Biochemist: The target is the repressor LexA from Cyanobacteriota: MILLTHKQQRLADWIADYMQEFGYSPLIEEMRIGLGYTSSAPVQSLLDILEREGVVVRVRKSARTIRFTEQWLRQQQSNQTAPLSLRLPIVGTIAAHSLVEVVSDNEIEWLDFPLFPGSKPSGIEKWFVLRVWGDSMIDALIDHNDLVILKPEPNADAVKNGAIVAARVGTQTTLKYFYRDDEHVTLKPANPNYSDTSVAETEVEIQGVFVGLIRGLLEN

The starting design is a 63-residue minibinder: MKKLKKYLIYIRFKSGDIPFLIDNVIELKLVDEETNTYMIERLDYKGKTRKYYQEIPYPKQLE

Predicted complex (target, then binder):
């Protein structure tokens, strides 16, 4: 999925509107005037970025040659349709240093999470959700009452450094940044009021890797 | 009363871009074009207004 900044999206939208109205691509000067820039340099810079990101193609030194890519057009079409849904079980609550609640099988709540075009995860039937208790990950924008979506990962070697994981150490399960260096794992909170945990790799069990968040649903 | 909105945003982590689905949004407003920073204002279940700032890609309104 191509993700743009506000300025990049604004230029892409302006080009699309121009081409819908006139039937041909705009000149640089037309873009400059239409977007209210005092010079063409920012327009040229944004166009270079749109081309690099795979939004447009063009022929340099030839006027009116801008075209949207098929990838971008497919993304825009899919954004106008209802998203596919993924049904996920909420299986418990996780706090700074412990799994606070585990929901029994007959009390599991289910939620829907939208899948957008280009997002087709494997093993989704094993994905699960935990509710966050507390603020140990607040600097990662994960707050109290958020629902975190976790993908099971049985092989800790496959976990990237800087990923957020639900990890078990001894009897305690925690949501932390994961860093591995040789035979040691550091579990790092995203809050300076909490301490890192550093242990041997053999003492850590990865319960899942953080792959999505839902805020504003089933808040307590 | 303003209609509450739902947004999909992506947060850039070292491990990759992760989707955040934010419901009950009162307002999502660009406040710094240079950093692509948005103000996000939402209503929690107790009726309390929550506000925060985040550098994000262009957000998508779903509802």
């Amino acid at each position: 999925m191509i993700l743009l900044t506000h300025k990049q999206q604004r230029l892409a939208d302006w080009i699309a509107d121009y081409m819908q109205e006139f039937g041909y691509s705009p000149l640089i000067e037309e873009m400059r005037i239409g977007l209210g820039y005092t010079s063409s340099a920012p327009v040229q810079s944004l166009l270079d970025i749109l081309e690099r990101e795979g939004v447009v193609v063009r022929v340099r030194k030839s006027a009116r040659t801008i075209r949207f890519t098929e990838q971008w057009l497919r993304q825009q079409q899919s954004n106008q349709t209802a998203p596919l849904s993924l049904r996920l079980p909420i299986v418990g609550t996780i706090a700074a240093h412990s799994l606070v609640e585990v929901v029994s099988d007959n009390e599991i709540e289910w939620l829907d999470f939208p899948l957008f075009p280009g997002s087709k995860p494997s093993g989704i039937e094993k994905w699960f959700v935990l509710r966050v208790w507390g603020d140990s990950m607040i600097d990662a924008l994960i707050d109290h009452n958020d629902l975190v979506i976790l993908k099971p990962e049985p092989n800790a070697d496959a976990v990237k450094n800087g990923a957020i994981v639900a990890a078990r150490v001894g009897t305690q399960t925690t949501l932390k940044y994961f860093y591995r260096d040789d035979e040691h794992v550091t579990l790092k909170p995203a809050n300076p009021n909490y301490s890192d945990t550093s242990v041997a790799e053999t003492e850590v069990e990865i319960q899942g890797v953080f792959v999505g968040l839902i805020r504003g649903l089933l808040e307590n | 009363m303003k209609k509450l909105k739902k947004y999909l945003i992506y947060i850039r982590f070292k491990s990759g871009d992760i989707p955040f689905l934010i419901d009950n949004v009162i307002e999502l407003k660009l406040v710094d074009e240079e950093t692509n920073t948005y103000m996000i204002e939402r209503l929690d279940y107790k009726g309390k207004t929550r506000k925060y700032y985040q550098e994000i890609p262009y957000p998508k309104q779903l509802e």

Where do they meet?

Structural biologist: All the structures and binding effects here come from computed models of the complex, not from measurements. The binder's second strand lies along the target strand running from F210 to R215, with binder P19 and L21 making backbone hydrogen bonds to it. Beside that strand, a target loop presents hydrophobic I138 and L141 among the acidic D135, D139 and D143. Each candidate is compared with the template, meaning the best design so far.

Biochemist: Binder N24, in a loop, hydrogen-bonds to the backbone of target G216. What does N24D do?

Structural biologist: It scores far below the template, and no reliable pose emerges. Aspartate cannot donate a side-chain hydrogen bond as asparagine can, which may matter while the loop sits in this arrangement.

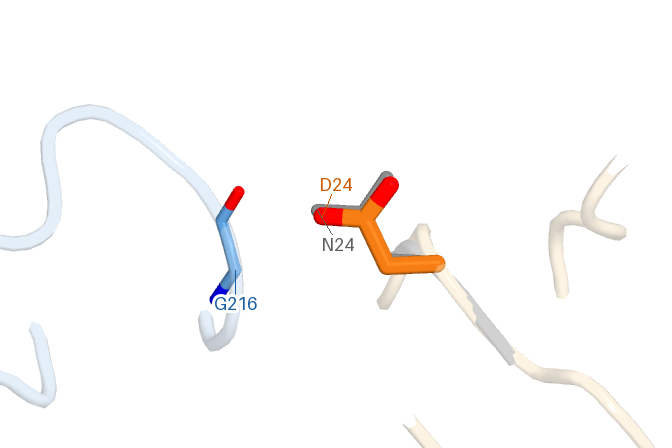
N24D is overlaid on the template pose near target G216, with the old side chain gray, the new one orange and the target blue. Throughout, dashed lines are the polar contacts of just the one model drawn; the discussion ignores those that don't recur across predictions.

Biochemist: Binder Y45, in another loop, rests against target E219 and N220 and hydrogen-bonds with both. How does Y45S fare?

Structural biologist: Predicted binding is much weaker, and the binder's placement becomes uncertain. Serine keeps a hydroxyl but is probably too short to cover the surface that the ring reaches.

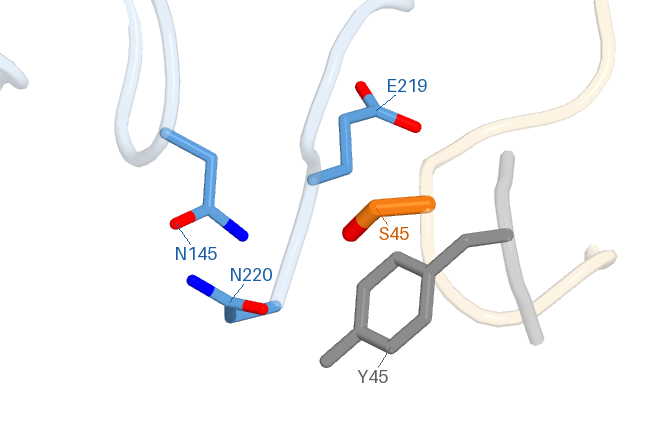
Y45S is overlaid on the template pose beside target N145, E219 and N220.

Biochemist: Next door, binder D44 in the fourth strand only grazes target E219. What about D44P?

Structural biologist: The calculation strongly disfavors it and gives no dependable pose. With so little contact to lose, the likelier cause is the backbone: proline lacks an amide hydrogen and tends to disrupt strands.

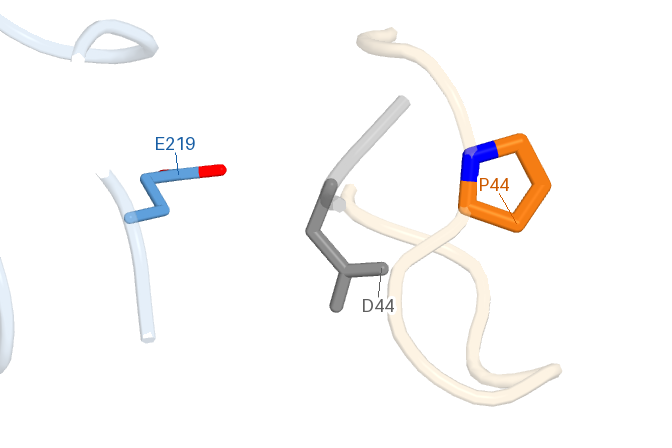
D44P is shown on the template pose with target E219.

Biochemist: Binder F20, in the second strand, sits against target L141, F210 and L213. What happens with F20Q?

Structural biologist: It underperforms in silico. Glutamine retains only L213, while binder I18 and P19 lose target G212 and binder L30 loses target H6. A polar amide seems a poor replacement for a ring on this hydrophobic patch.

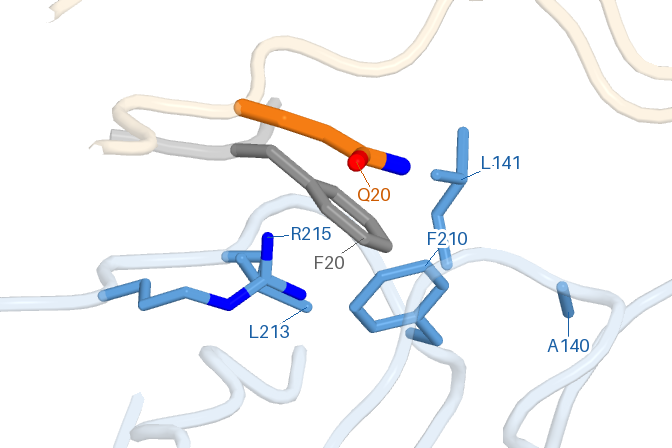
F20Q is shown among target A140, L141, F210, L213 and R215.

Biochemist: In the binder's first strand, Y10 touches target L3, and in the following loop K14 brushes target N161. How do Y10V and K14N do together?

Structural biologist: The pair is predicted to boost binding, and this candidate becomes the template. The pose shifts, neither new residue holds a steady target contact, and binder L30 leaves target H6. These contacts don't explain the gain, and neither change can be credited alone.

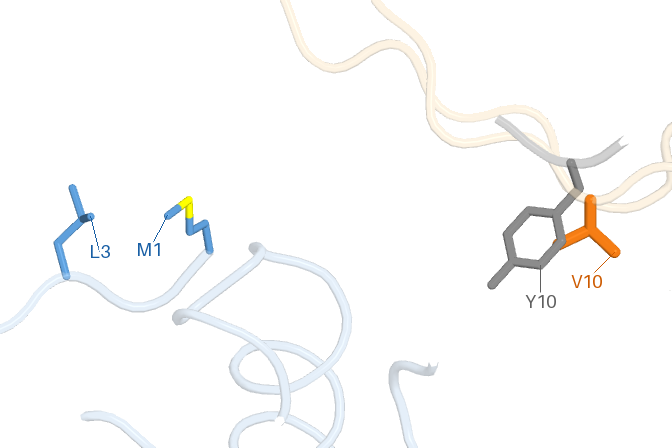
Y10V is shown with target M1 and L3.

Biochemist: In the shifted pose, binder D44 lies against target I138. What comes of D44M?

Structural biologist: It scores far below the template, without a trustworthy pose. Methionine would seem a natural partner for isoleucine, so that contact offers no explanation. Since proline also fares badly, aspartate may help shape the binder just before Y45.

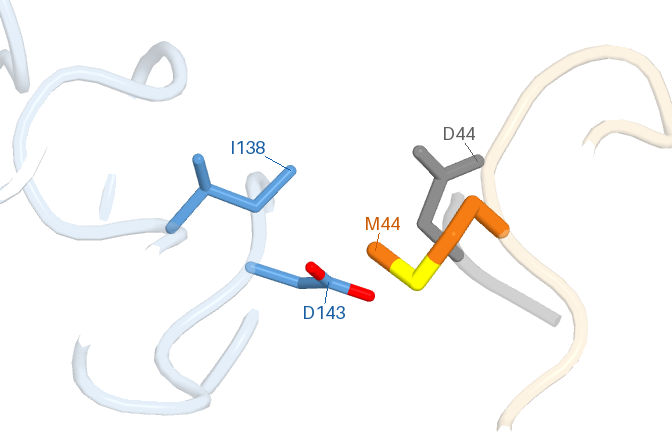
D44M is overlaid on the template pose near target I138 and D143.

Biochemist: Binder D23, in the loop after the second strand, leans on target R215. And D23N?

Structural biologist: Predicted binding is stronger, so the change joins the template. N23 still touches R215. Binder R42 gains contact with target D143, while binder Y45 gives up target D135 and I138, including a hydrogen bond to D135. Removing a negative charge may let the loop settle better near the target's acidic residues, though the local contact doesn't establish that.

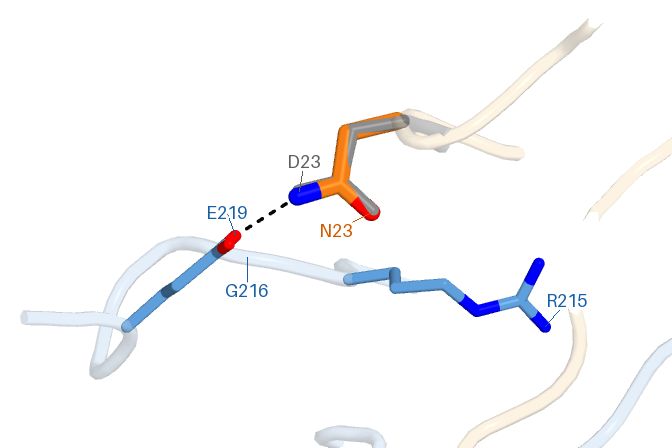
D23N is shown near target R215, G216 and E219, with the old binder laid onto the new pose.

Biochemist: Binder P19 touches target F113 and G212 and pairs with the backbone of L213. Binder Y58, in the sixth strand, skims target P117. What do P19V and Y58D do together?

Structural biologist: They are predicted to diminish binding sharply, and the complex is poorly defined. Proline may set the shape of the pairing strand, but the new charge at position 58 could also be responsible.

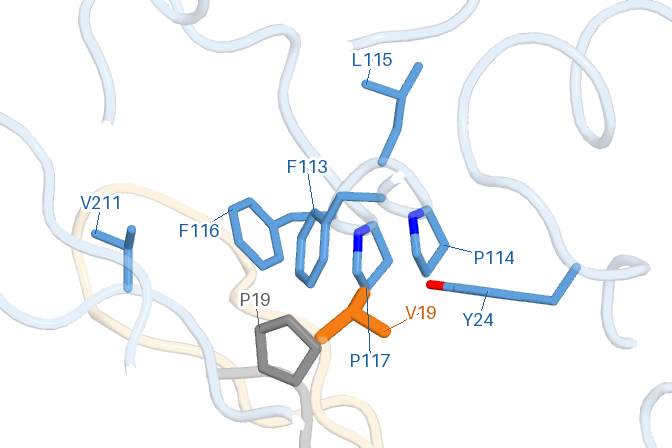
P19V is overlaid on the template pose near target residues including F113, F116 and V211.

Biochemist: Binder L21 makes backbone hydrogen bonds with target L213 and R215 and nestles against I214. How does L21I compare?

Structural biologist: It underperforms badly in silico, leaving no pose worth interpreting. Isoleucine is just as large and similarly hydrophobic, but it branches next to the backbone, which may crowd the paired strands.

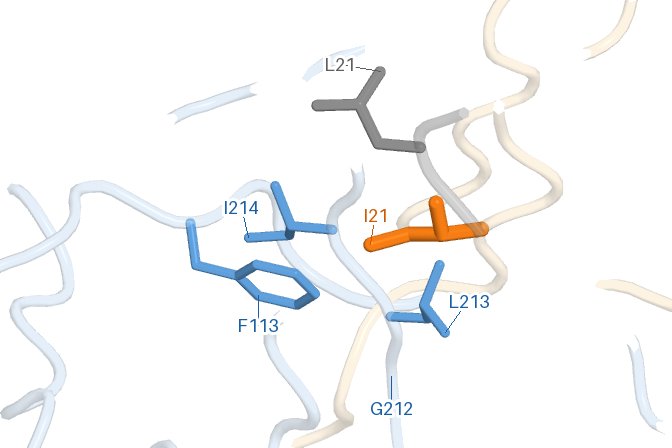
L21I is shown on the template pose with target F113, G212, L213 and I214.

Biochemist: Binder Y45 now lies against target D143 and H144, and its backbone hydrogen-bonds to D143. What about Y45F?

Structural biologist: That candidate scores far below the template. The pose shifts and the ring meets target N145 instead. Binder R42 loses target L141 and D143, and binder N23 loses target R215. The hydroxyl may help seat the ring, although the template's bond to D143 doesn't use it.

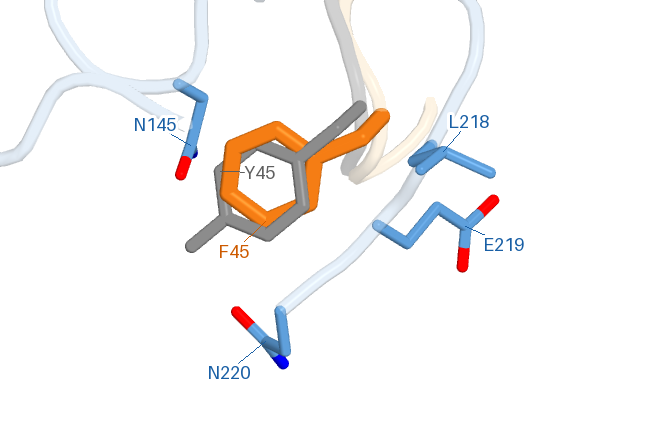
Y45F is shown near target N145, L218, E219 and N220, with the old binder laid onto the new pose.

Biochemist: And Y45Q, replacing that same tyrosine against target D143 and H144?

Structural biologist: It is heavily disfavored by the calculation, and the binder finds no clear placement. Glutamine can hydrogen-bond, but its flexible chain probably cannot stand in for a flat ring.

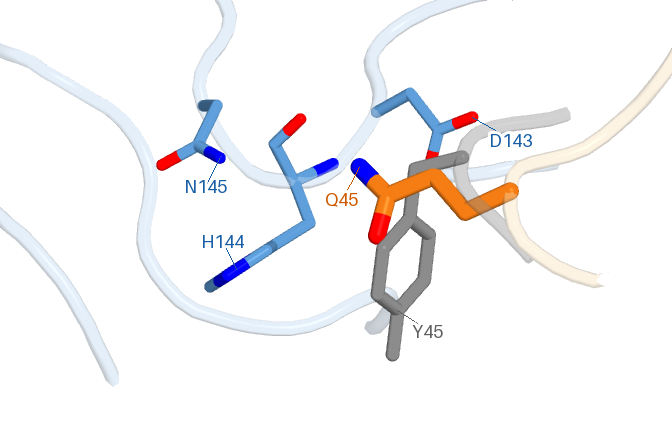
Y45Q is overlaid on the template pose beside target D143, H144 and N145.

Biochemist: In the current template, binder N24 has no consistent target contact. What does N24D do here?

Structural biologist: It outperforms the template in silico and is carried forward. D24 lies against target R215 and forms a salt bridge with it, while binder N23 loses its contact there. The same change scores far below the starting design when made there, so context matters. Plausibly it helps now because there is no G216 hydrogen bond to sacrifice and no negative neighbor at position 23.

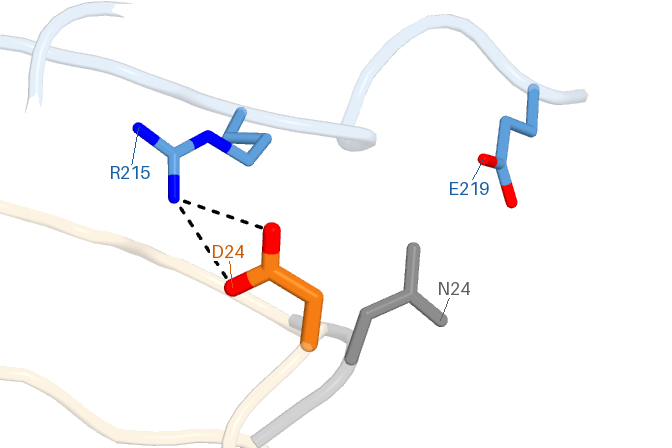
N24D is shown with target R215 and E219.

Biochemist: Binder L21 still pairs with target L213 and R215 and touches I214. How does L21V fare?

Structural biologist: Predicted binding is far weaker, with no reliable pose. Valine shares isoleucine's early branch, which suggests that this position needs leucine's shape as well as its hydrophobicity.

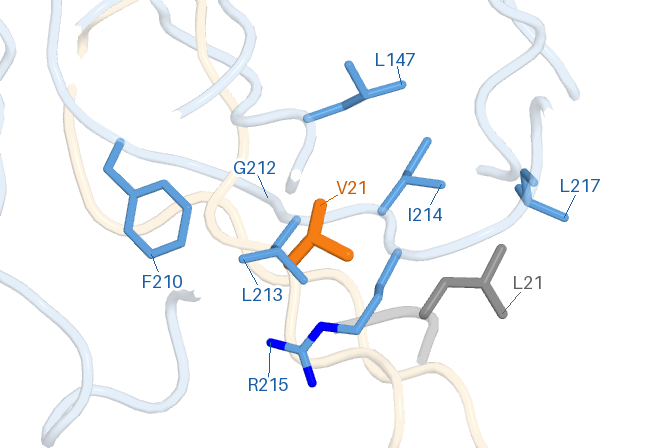
L21V is overlaid on the template pose near target residues including L213, I214 and R215.

Biochemist: With binder Y45 still on target D143 and H144, what happens with Y45N?

Structural biologist: It scores far below the template, and its placement is unresolved. Neither smaller polar residues nor a bare ring substitutes for tyrosine, so ring and hydroxyl are probably needed together.

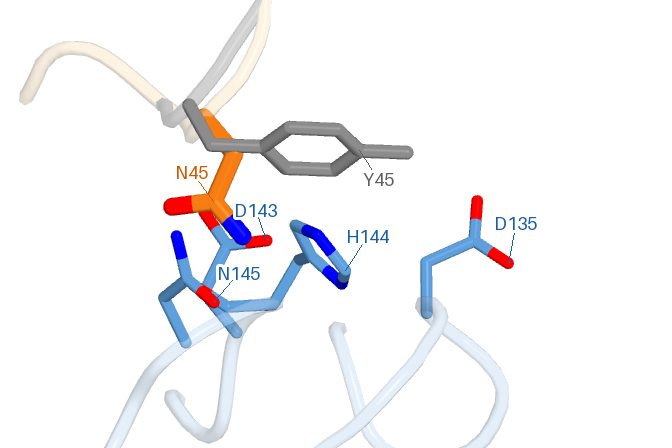
Y45N is shown on the template pose with target D135, D143, H144 and N145.

Biochemist: Binder R50, in the fifth strand, rests on target I138. What about R50W?

Structural biologist: The change is predicted to diminish binding greatly, and no convincing pose remains. Rigid tryptophan may not fit where arginine can bend, and it removes a positive charge near an acidic target loop.

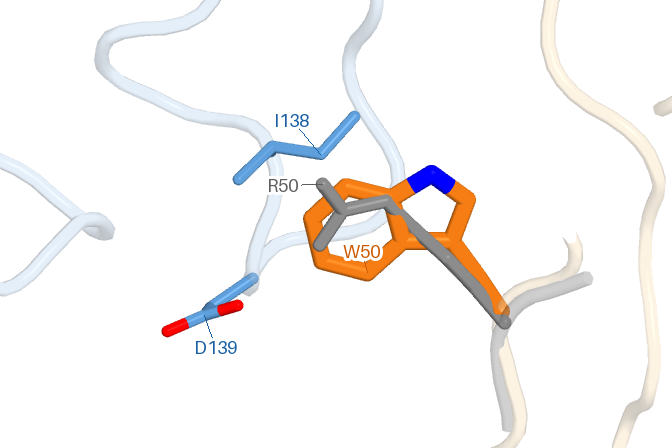
R50W is overlaid on the template pose near target I138 and D139.

Biochemist: In the same strand, binder Y52 hydrogen-bonds to the backbone of target I138 and touches D139 and L141. Binder Y58 has no lasting target contact. How do Y52I and Y58L do together?

Structural biologist: They underperform in silico. I52 keeps only L141, and L58 has no steady partner. As the pose shifts, binder Y45 gains a hydrogen bond to target D135, but binder R42 loses contact with target D143 and binder D24 comes near that same acid. The missing tyrosine bond and the charge repulsion could both contribute, though the two changes cannot be separated.

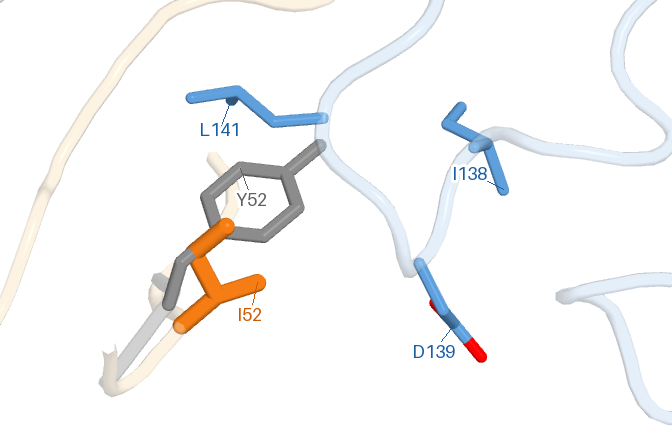
Y52I is shown with target I138, D139 and L141.

Biochemist: Binder F13, in the first strand, now only brushes target A140, I164 and Y177. What does F13E do?

Structural biologist: The calculation strongly disfavors it. Glutamate just grazes Y177, and the pose moves. Binder L8, I11 and N14 pick up target F116, L141 and G162 respectively, but binder R42 loses target L141 and D143, salt bridge included. A charge beside this largely hydrophobic surface may push the binder into a poorer arrangement.

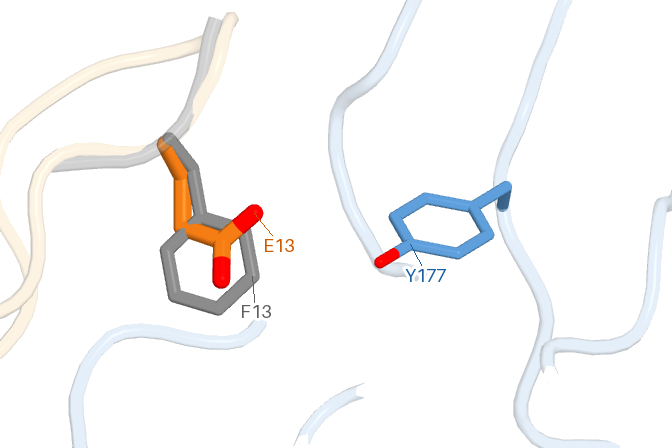
F13E is shown near target Y177, with the old binder laid onto the new pose.

Biochemist: Also in the first strand, binder L8 has no stable target contact and I11 lightly touches target L141. What about L8F with I11R?

Structural biologist: Predicted binding is much weaker, and no dependable pose emerges. Such sparse contacts don't account for that. Extra bulk or charge might disturb the binder's own fold, and either change could be the cause.

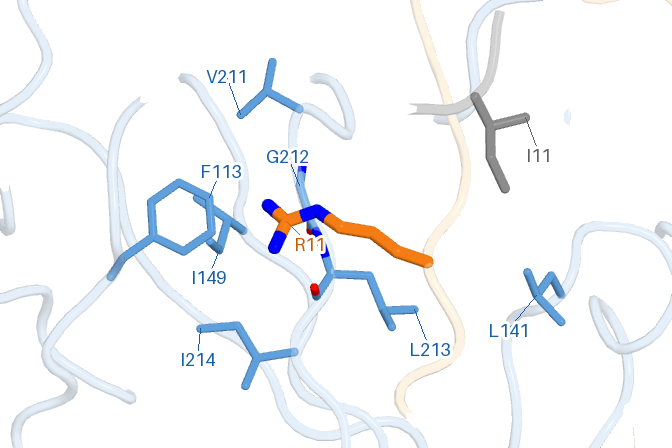
I11R is overlaid on the template pose near target residues including L141, V211 and L213.

Biochemist: Which design comes out best overall?

Structural biologist: The one carrying Y10V, K14N, D23N and N24D: MKKLKKYLIVIRFNSGDIPFLINDVIELKLVDEETNTYMIERLDYKGKTRKYYQEIPYPKQLE

It scores far above the starting design, and its interface is predicted with confidence.

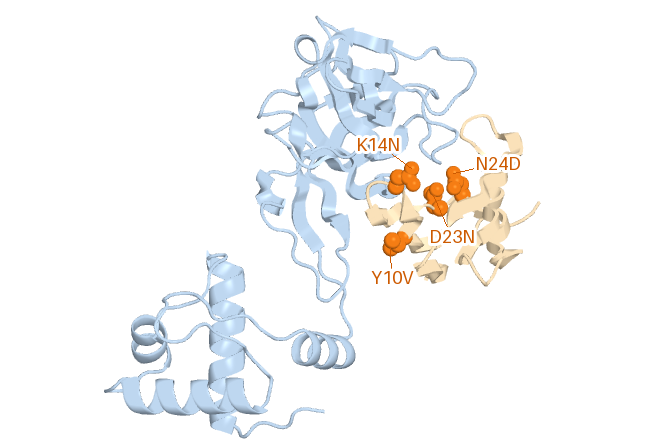
The whole final complex is shown with the target pale blue, the binder pale orange and the side chains that differ from the start as orange spheres.

Biochemist: So what does this target want from a binder?

Structural biologist: The predictions favor a strand that pairs with the backbone of target L213 and R215 through binder P19 and L21. Hydrophobic side chains accompany it: binder I18 on target F210 and V211, aromatic F20 on target L141, F210 and L213, and leucine at 21 against target I214.

Around that strand, they favor complementary charges, with binder R42 meeting target D143 and binder D24 meeting target R215, although D24 helps only in the later template. Along the target loop, they favor tyrosine at binder 45 against D143 and H144, arginine over tryptophan at 50 on I138, and probably tyrosine at 52, reaching the I138 backbone.

They disfavor early branching at binder 21, glutamine at 20, glutamate at 13, proline or methionine at 44, and every replacement tried for Y45. Even conservative changes, or changes at lightly touching positions, can carry a large predicted cost, so each needs judging in the template that will carry it.